The target is the antitoxin PezA from Providencia, or possibly one domain of it: MKDSIFTCLTVLENKKNITHIVAKNIGKKIKLLRSEYQLSGSDLARIIGISQQQLSRYENGLSDISTSKIMLISVYFKVDVCYFFKKD

The starting binder is a nanobody of 119 residues: QVQLVESGGGLVQAGGSLRLSCAASGILRGIALMGWYRQAPGKERELVAGIHRRIDETYYADSVKGRFTISRDNAKNTVYLQMNSLKPEDTAVYYCAAEPLGSLGSTYWGQGTQVTVSS

Computed backbone of the complex, before any changes:
Amino acid sequence: MKDSIFTCLTVLENKKNITHIVAKNIGKKIKLLRSEYQLSGSDLARIIGISQQQLSRYENGLSDISTSKIMLISVYFKVDVCYFFKKD
Amino acid sequence: QVQLVESGGGLVQAGGSLRLSCAASGILRGIALMGWYRQAPGKERELVAGIHRRIDETYYADSVKGRFTISRDNAKNTVYLQMNSLKPEDTAVYYCAAEPLGSLGSTYWGQGTQVTVSS
């Protein structure tokens, strides 16, 4: 083992750890893009149709973001949606 | 208001190389993507390669993968297209393009530079 798609073993990880890692990675990349263009949290929240509080939760990995919202963000910033799932 | 100036086009024999440059000026703050399109006579304009201005993301048409490399120099606001192993099928006018965030505006285009690959 190996390869990135099978990096998680049941003995070493549980479902909660996997979802937490994914949510944190997506949130970090959303915040990076927003910051690179000097957009406020309220600016981006308005663009994708959510509250600033909900965006903050997404950016900090505290809630799972829907696929439709990821797609809106990817279209707005002109990045491939796969960007949000790539490991840094 | 963004201005794009291409350079580096010309005539080259098959198997050869060229390097295109695109210098951008004006208000670039809201630009998300820069890249290259090409249009051969009688064909639609097609994406060749793109690079994001702020993150390490590049995009290539299948027909050029492994032969062309896009890169940027943010200090010079310039994007480069290194074209290796050129084929007659690569003959086209190559256009630099800059795409803004979301729907902030229309794509900006350069004037184009001719690339001709002879056999």

Numbering runs sequentially along each chain, not by an antibody scheme. The site on the target combines helical residues (Leu33, Glu36, Tyr37, Tyr76, Phe77, Tyr83) with loop residues (Gln38, Lys78, Val79, Asp80). All structures and binding effects here are computed predictions, not measurements. Each trial makes one replacement in the incumbent, the best design so far.

Arg29, in the binder's CDR1, only grazes the target's Tyr37. What happens with valine in its place?

Prediction: binding is far weaker, and the complex cannot be modelled with confidence. So light a contact does not explain so large a loss.

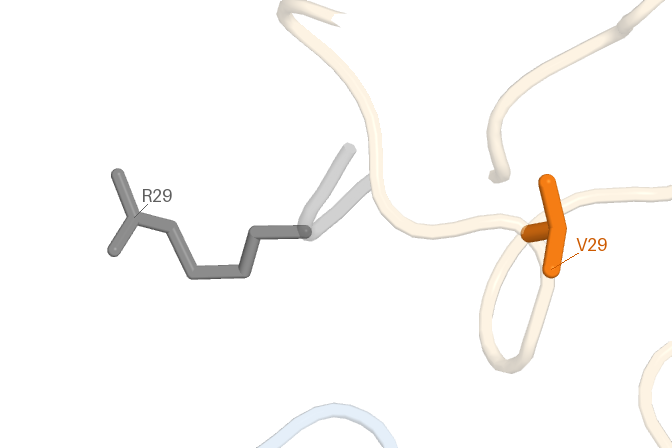
Valine (orange) in place of Arg29 (gray), laid onto the incumbent's pose, with no target residue (blue in these close-ups) near enough to draw. Here and below, any dashes link polar atoms that lie close in one sampled model; the text follows the consensus of the predictions, so the two can differ.

Gly102, in CDR3, makes backbone hydrogen bonds to the target's Tyr76 and Lys78. How does serine fare there?

Prediction: it scores far below the incumbent, with no reliable pose. Serine might disturb those backbone bonds, but there are no contacts to confirm this.

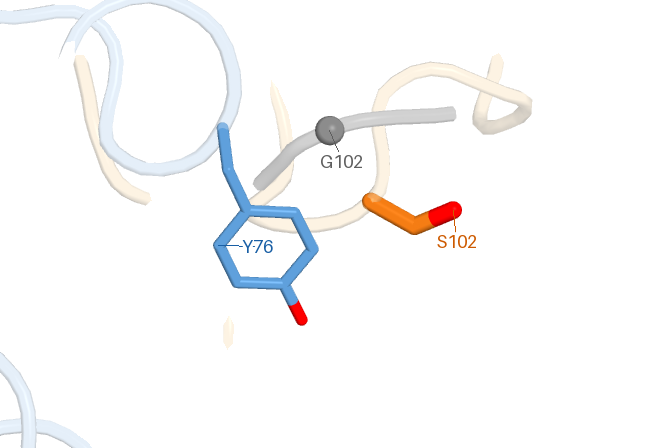
Serine in place of Gly102, laid onto the incumbent's pose, beside the target's Tyr76.

What about phenylalanine in place of the binder's Arg29, with its light touch on the target's Tyr37?

Prediction: the variant underperforms in silico. The ring packs against the target's Tyr37 and Gln38, while the binder's Tyr59 gains contact with Val79 and its Glu99 forms a salt bridge with Lys78. More contacts need not mean a better design, and this position may prefer a long polar side chain.

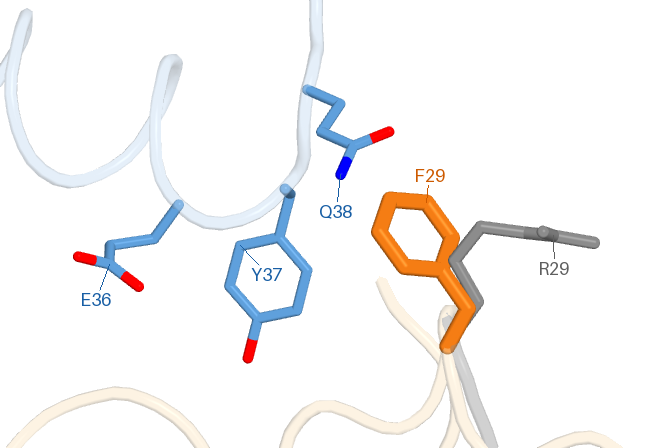
Phenylalanine in place of Arg29, with the target's Glu36, Tyr37 and Gln38.

Ala32, in CDR1, rests against the target's Lys78. What does valine do in its place?

Prediction: the effect is strongly negative, and the pose becomes uncertain. A branched side chain may need more room than this spot offers.

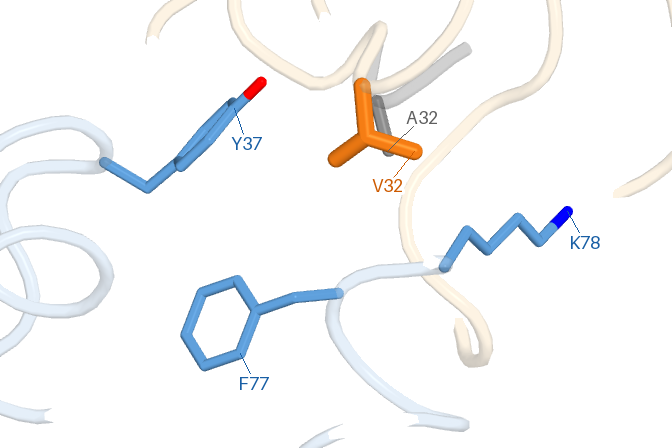
Valine in place of Ala32, with the target's Tyr37, Phe77 and Lys78.

Ile55, in CDR2, packs against the target's Leu33, Val79 and Tyr83. What if arginine takes its place?

Prediction: binding is much weaker, and no trustworthy complex emerges. A long, charged side chain probably suits this hydrophobic patch poorly.

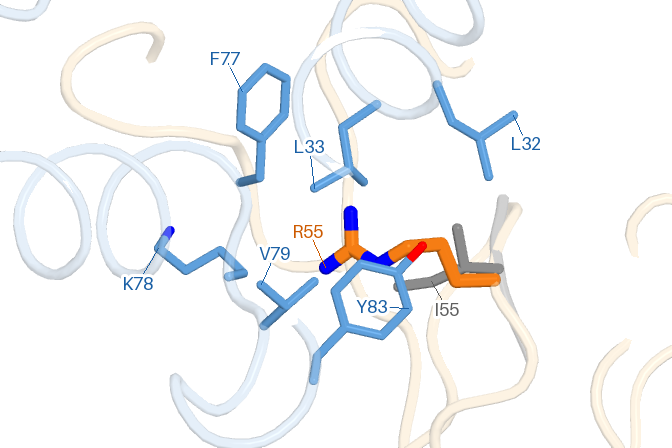
Arginine in place of Ile55, laid onto the incumbent's pose, with target residues including Leu33, Val79 and Tyr83.

How does tryptophan in place of Ile55 fare against that same patch?

Prediction: it also scores far below the incumbent, without a dependable pose. Tryptophan is largely hydrophobic, so its bulk is the likelier problem.

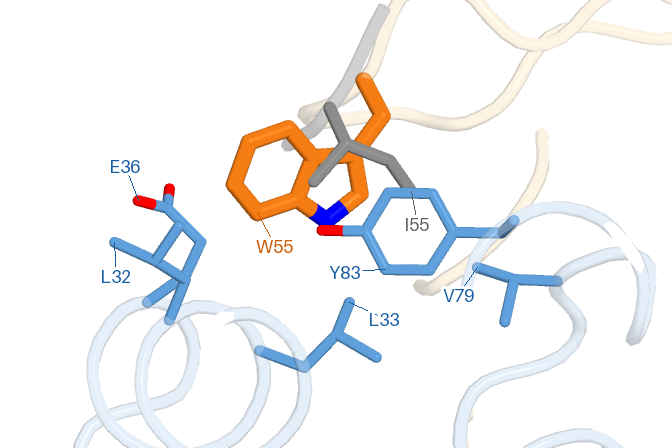
Tryptophan in place of Ile55, with the target's Leu32, Leu33, Glu36, Val79 and Tyr83.

And phenylalanine in place of Ile55, facing the target's Leu33, Val79 and Tyr83?

Prediction: the variant binds far worse, and its placement is again unsure. Even the smaller ring seems to be the wrong size or shape.

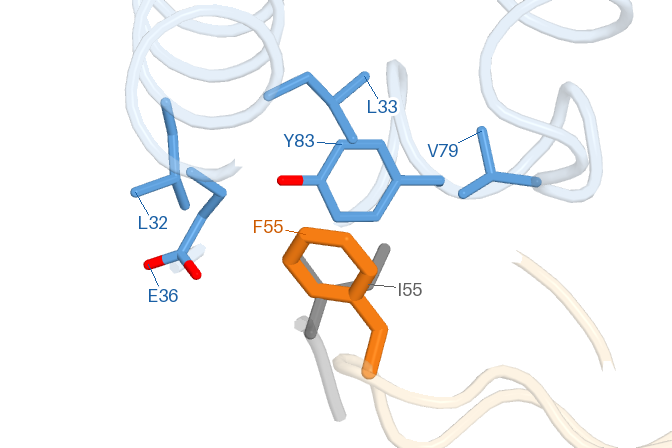
Phenylalanine in place of Ile55, with the target's Leu32, Leu33, Glu36, Val79 and Tyr83.

What follows from phenylalanine in place of the binder's Gly102, whose backbone bonds to the target's Tyr76 and Lys78?

Prediction: binding is about unchanged, and the incumbent stays. The backbone bond to Tyr76 survives, the one to Lys78 goes, and the ring packs against the target's Val75, Tyr76 and Lys78. The binder's Glu99 also gains a salt bridge with Lys78. These gains may offset the cost of losing glycine, as serine's small side chain presumably could not.

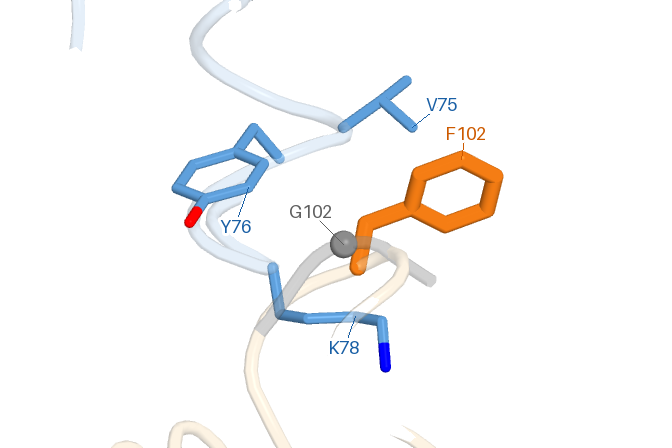
Phenylalanine in place of Gly102, with the target's Val75, Tyr76 and Lys78.

Glu57, in CDR2, leans on the target's Tyr83 and forms a salt bridge with its Lys86. What does glutamine do there?

Prediction: binding is stronger, and this variant becomes the incumbent. Gln57 trades the old contacts for hydrogen bonds to the backbone of the target's Lys78 and Asp80, and packs against Val79 and Asp80. The binder's Tyr59 loses its contacts with Asp80, and its Ile55 leaves the target's Leu33. A neutral amide, able to donate and accept hydrogen bonds, probably suits this loop better than an acid near Asp80.

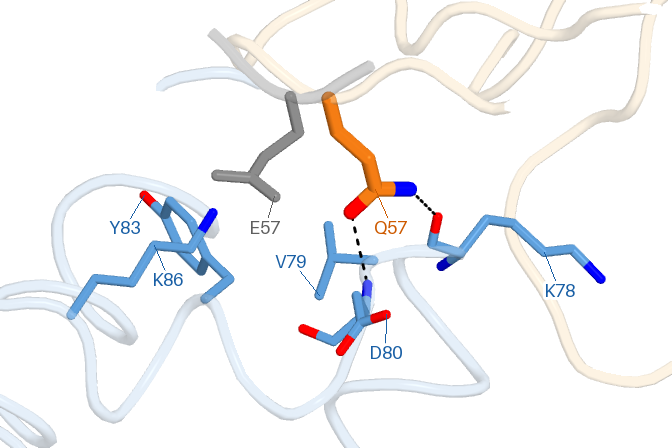
Glutamine in place of Glu57, with the target's Lys78, Val79, Asp80, Tyr83 and Lys86.

Leu101, in CDR3, sits against the target's aromatic Tyr37, Tyr76 and Phe77. How does isoleucine compare?

Prediction: it outperforms the incumbent in silico and is carried forward along with Gln57. Ile101 touches the same three rings, so the gain may come from a closer fit, with branching nearer the backbone.

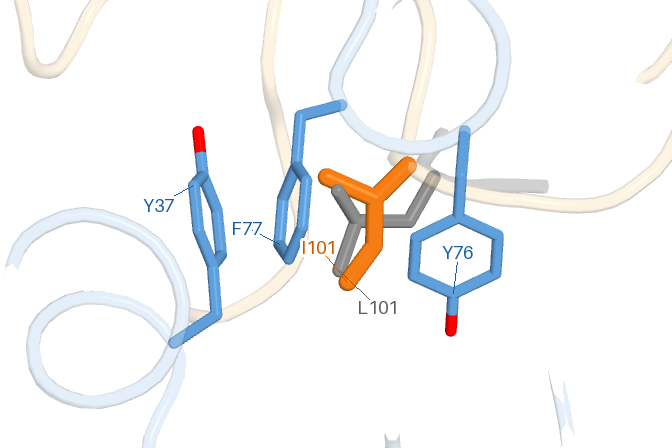
Isoleucine in place of Leu101, with the target's Tyr37, Tyr76 and Phe77.

What about methionine in place of the new Ile101, among those same rings?

Prediction: the effect is negative. Met101 reaches all three, but the binder's Arg29 loses the packing it has by now against the target's Gln38. A flexible, unbranched chain may hold the aromatic cluster less snugly.

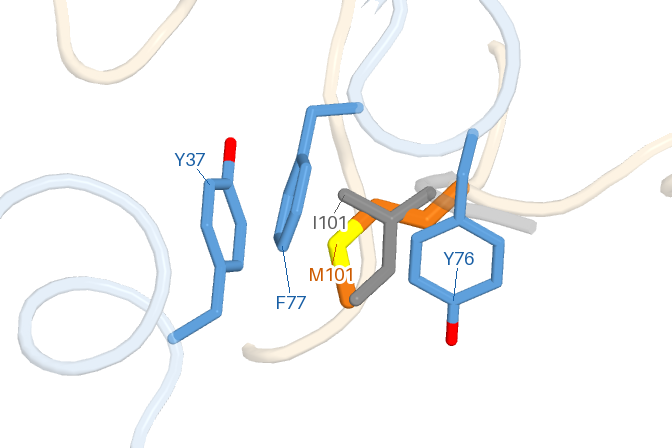
Methionine in place of Ile101, with the target's Tyr37, Tyr76 and Phe77.

The binder's Ile55 now touches the target's Val79 and Tyr83. What happens with valine in its place?

Prediction: it scores level with the incumbent, which is retained. Val55 keeps both contacts, suggesting that a compact, branched hydrophobic side chain is enough.

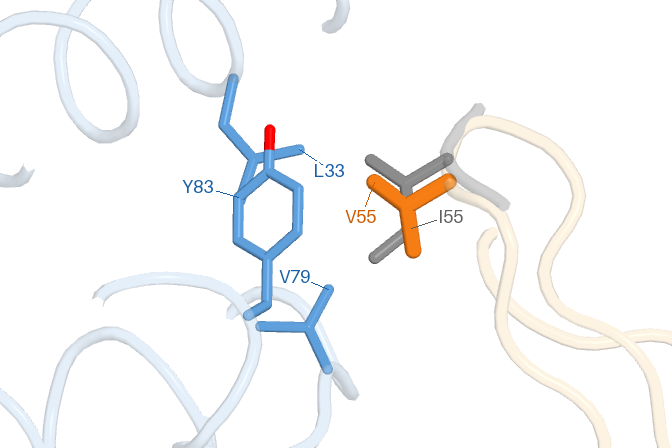
Valine in place of Ile55, with the target's Leu33, Val79 and Tyr83.

The binder's Gln57 bonds to the backbone of the target's Lys78 and Asp80 and packs against Val79 and Asp80. How does aspartate fare instead?

Prediction: binding is weaker. Asp57 keeps only the bond to the Asp80 backbone. It is probably too short for the other contacts, and it brings negative charge close to an acidic residue.

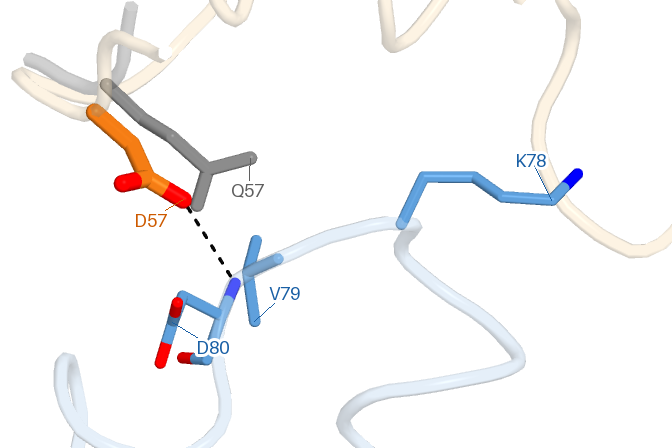
Aspartate in place of Gln57, with the target's Lys78, Val79 and Asp80.

The binder's own Leu33, in CDR1, lies against the target's Lys78. What does tyrosine do in its place?

Prediction: the variant binds worse. Tyr33 hardly reaches Lys78, although the binder's Arg54 gains packing against the target's Glu36. Leucine may fit the lysine's hydrocarbon stem better than a rigid ring does.

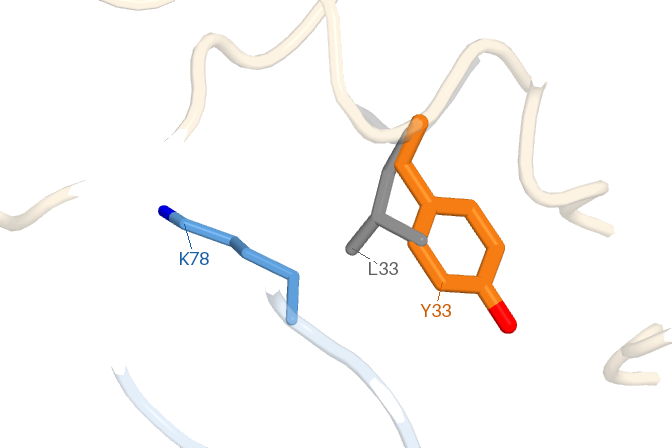
Tyrosine in place of the binder's Leu33, with the target's Lys78.

Ile31, in CDR1, hydrogen bonds through its backbone to the target's Tyr37. What if lysine replaces it?

Prediction: it underperforms by a wide margin in silico. The backbone bond remains, so the contacts do not account for the loss. Isoleucine may help support the shape of its own loop.

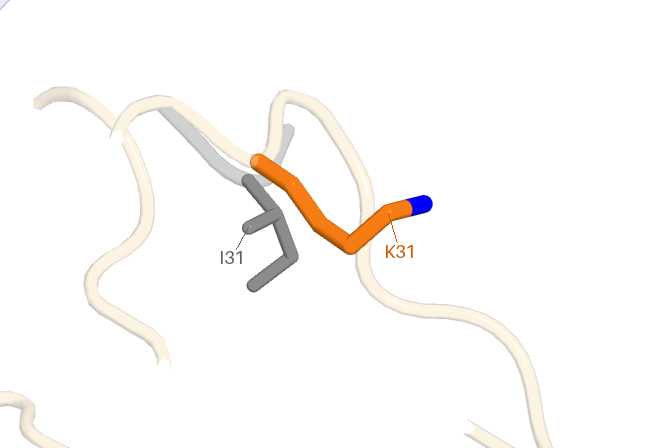
Lysine in place of Ile31, with no target residue near enough to draw.

What comes of tryptophan in place of the binder's Leu33, which packs against the target's Lys78?

Prediction: it scores below the incumbent. Trp33 hydrogen bonds to the Lys78 backbone, while the binder's Gln57 loses its own bond there. The binder's Arg54 and Glu99 gain packing against Glu36 and Lys78, respectively. As with tyrosine, the ring gives up leucine's packing, and here it may also compete with Gln57.

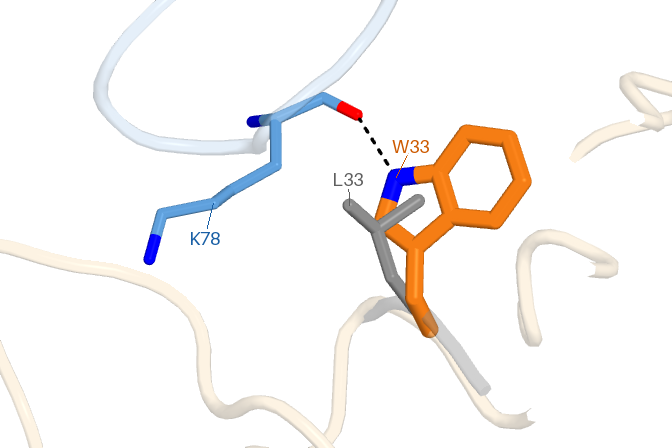
Tryptophan in place of the binder's Leu33, with the target's Lys78.

The best design overall has glutamine in place of Glu57 and isoleucine in place of Leu101: QVQLVESGGGLVQAGGSLRLSCAASGILRGIALMGWYRQAPGKERELVAGIHRRIDQTYYADSVKGRFTISRDNAKNTVYLQMNSLKPEDTAVYYCAAEPIGSLGSTYWGQGTQVTVSS

It is predicted to bind far better than the starting design, with moderate confidence in the modelled interface.

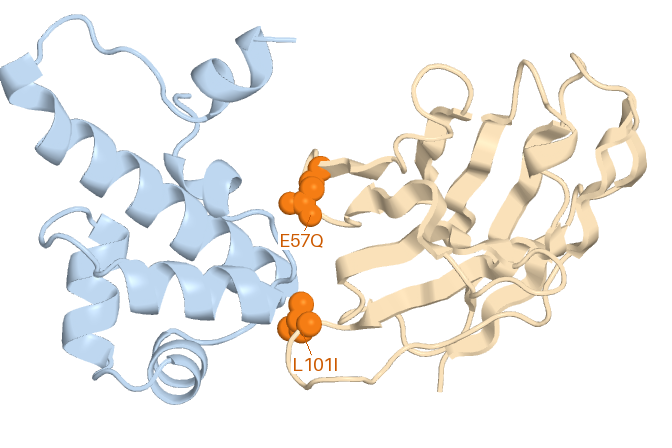
The final complex, with the target pale blue, the binder pale orange and the side chains that differ from the start as orange spheres.

So what does this target want from a binder? The predictions favor branched hydrophobic side chains on its two nonpolar patches: isoleucine at binder position 101 against Tyr37, Tyr76 and Phe77, and isoleucine or valine at 55 against Val79 and Tyr83. Along the target's Lys78 to Asp80 loop, they favor neutral glutamine at 57 for backbone hydrogen bonds, with alanine at 32 and leucine at 33 against Lys78. At 102, glycine or phenylalanine keeps the backbone bond to Tyr76.

The binder's Ile31 is worth keeping, as is its Arg29, which hydrogen bonds to the target's Gln38 in the final model. Its His52 (against Tyr37, Phe77 and Val79) and Arg54 (against Tyr37, with a salt bridge to Glu36) also carry the interface, but neither is varied here. The predictions disfavor aromatic rings at 29, 33 and 55, valine at 29 and 32, lysine at 31, arginine at 55, acids at 57, methionine at 101 and serine at 102.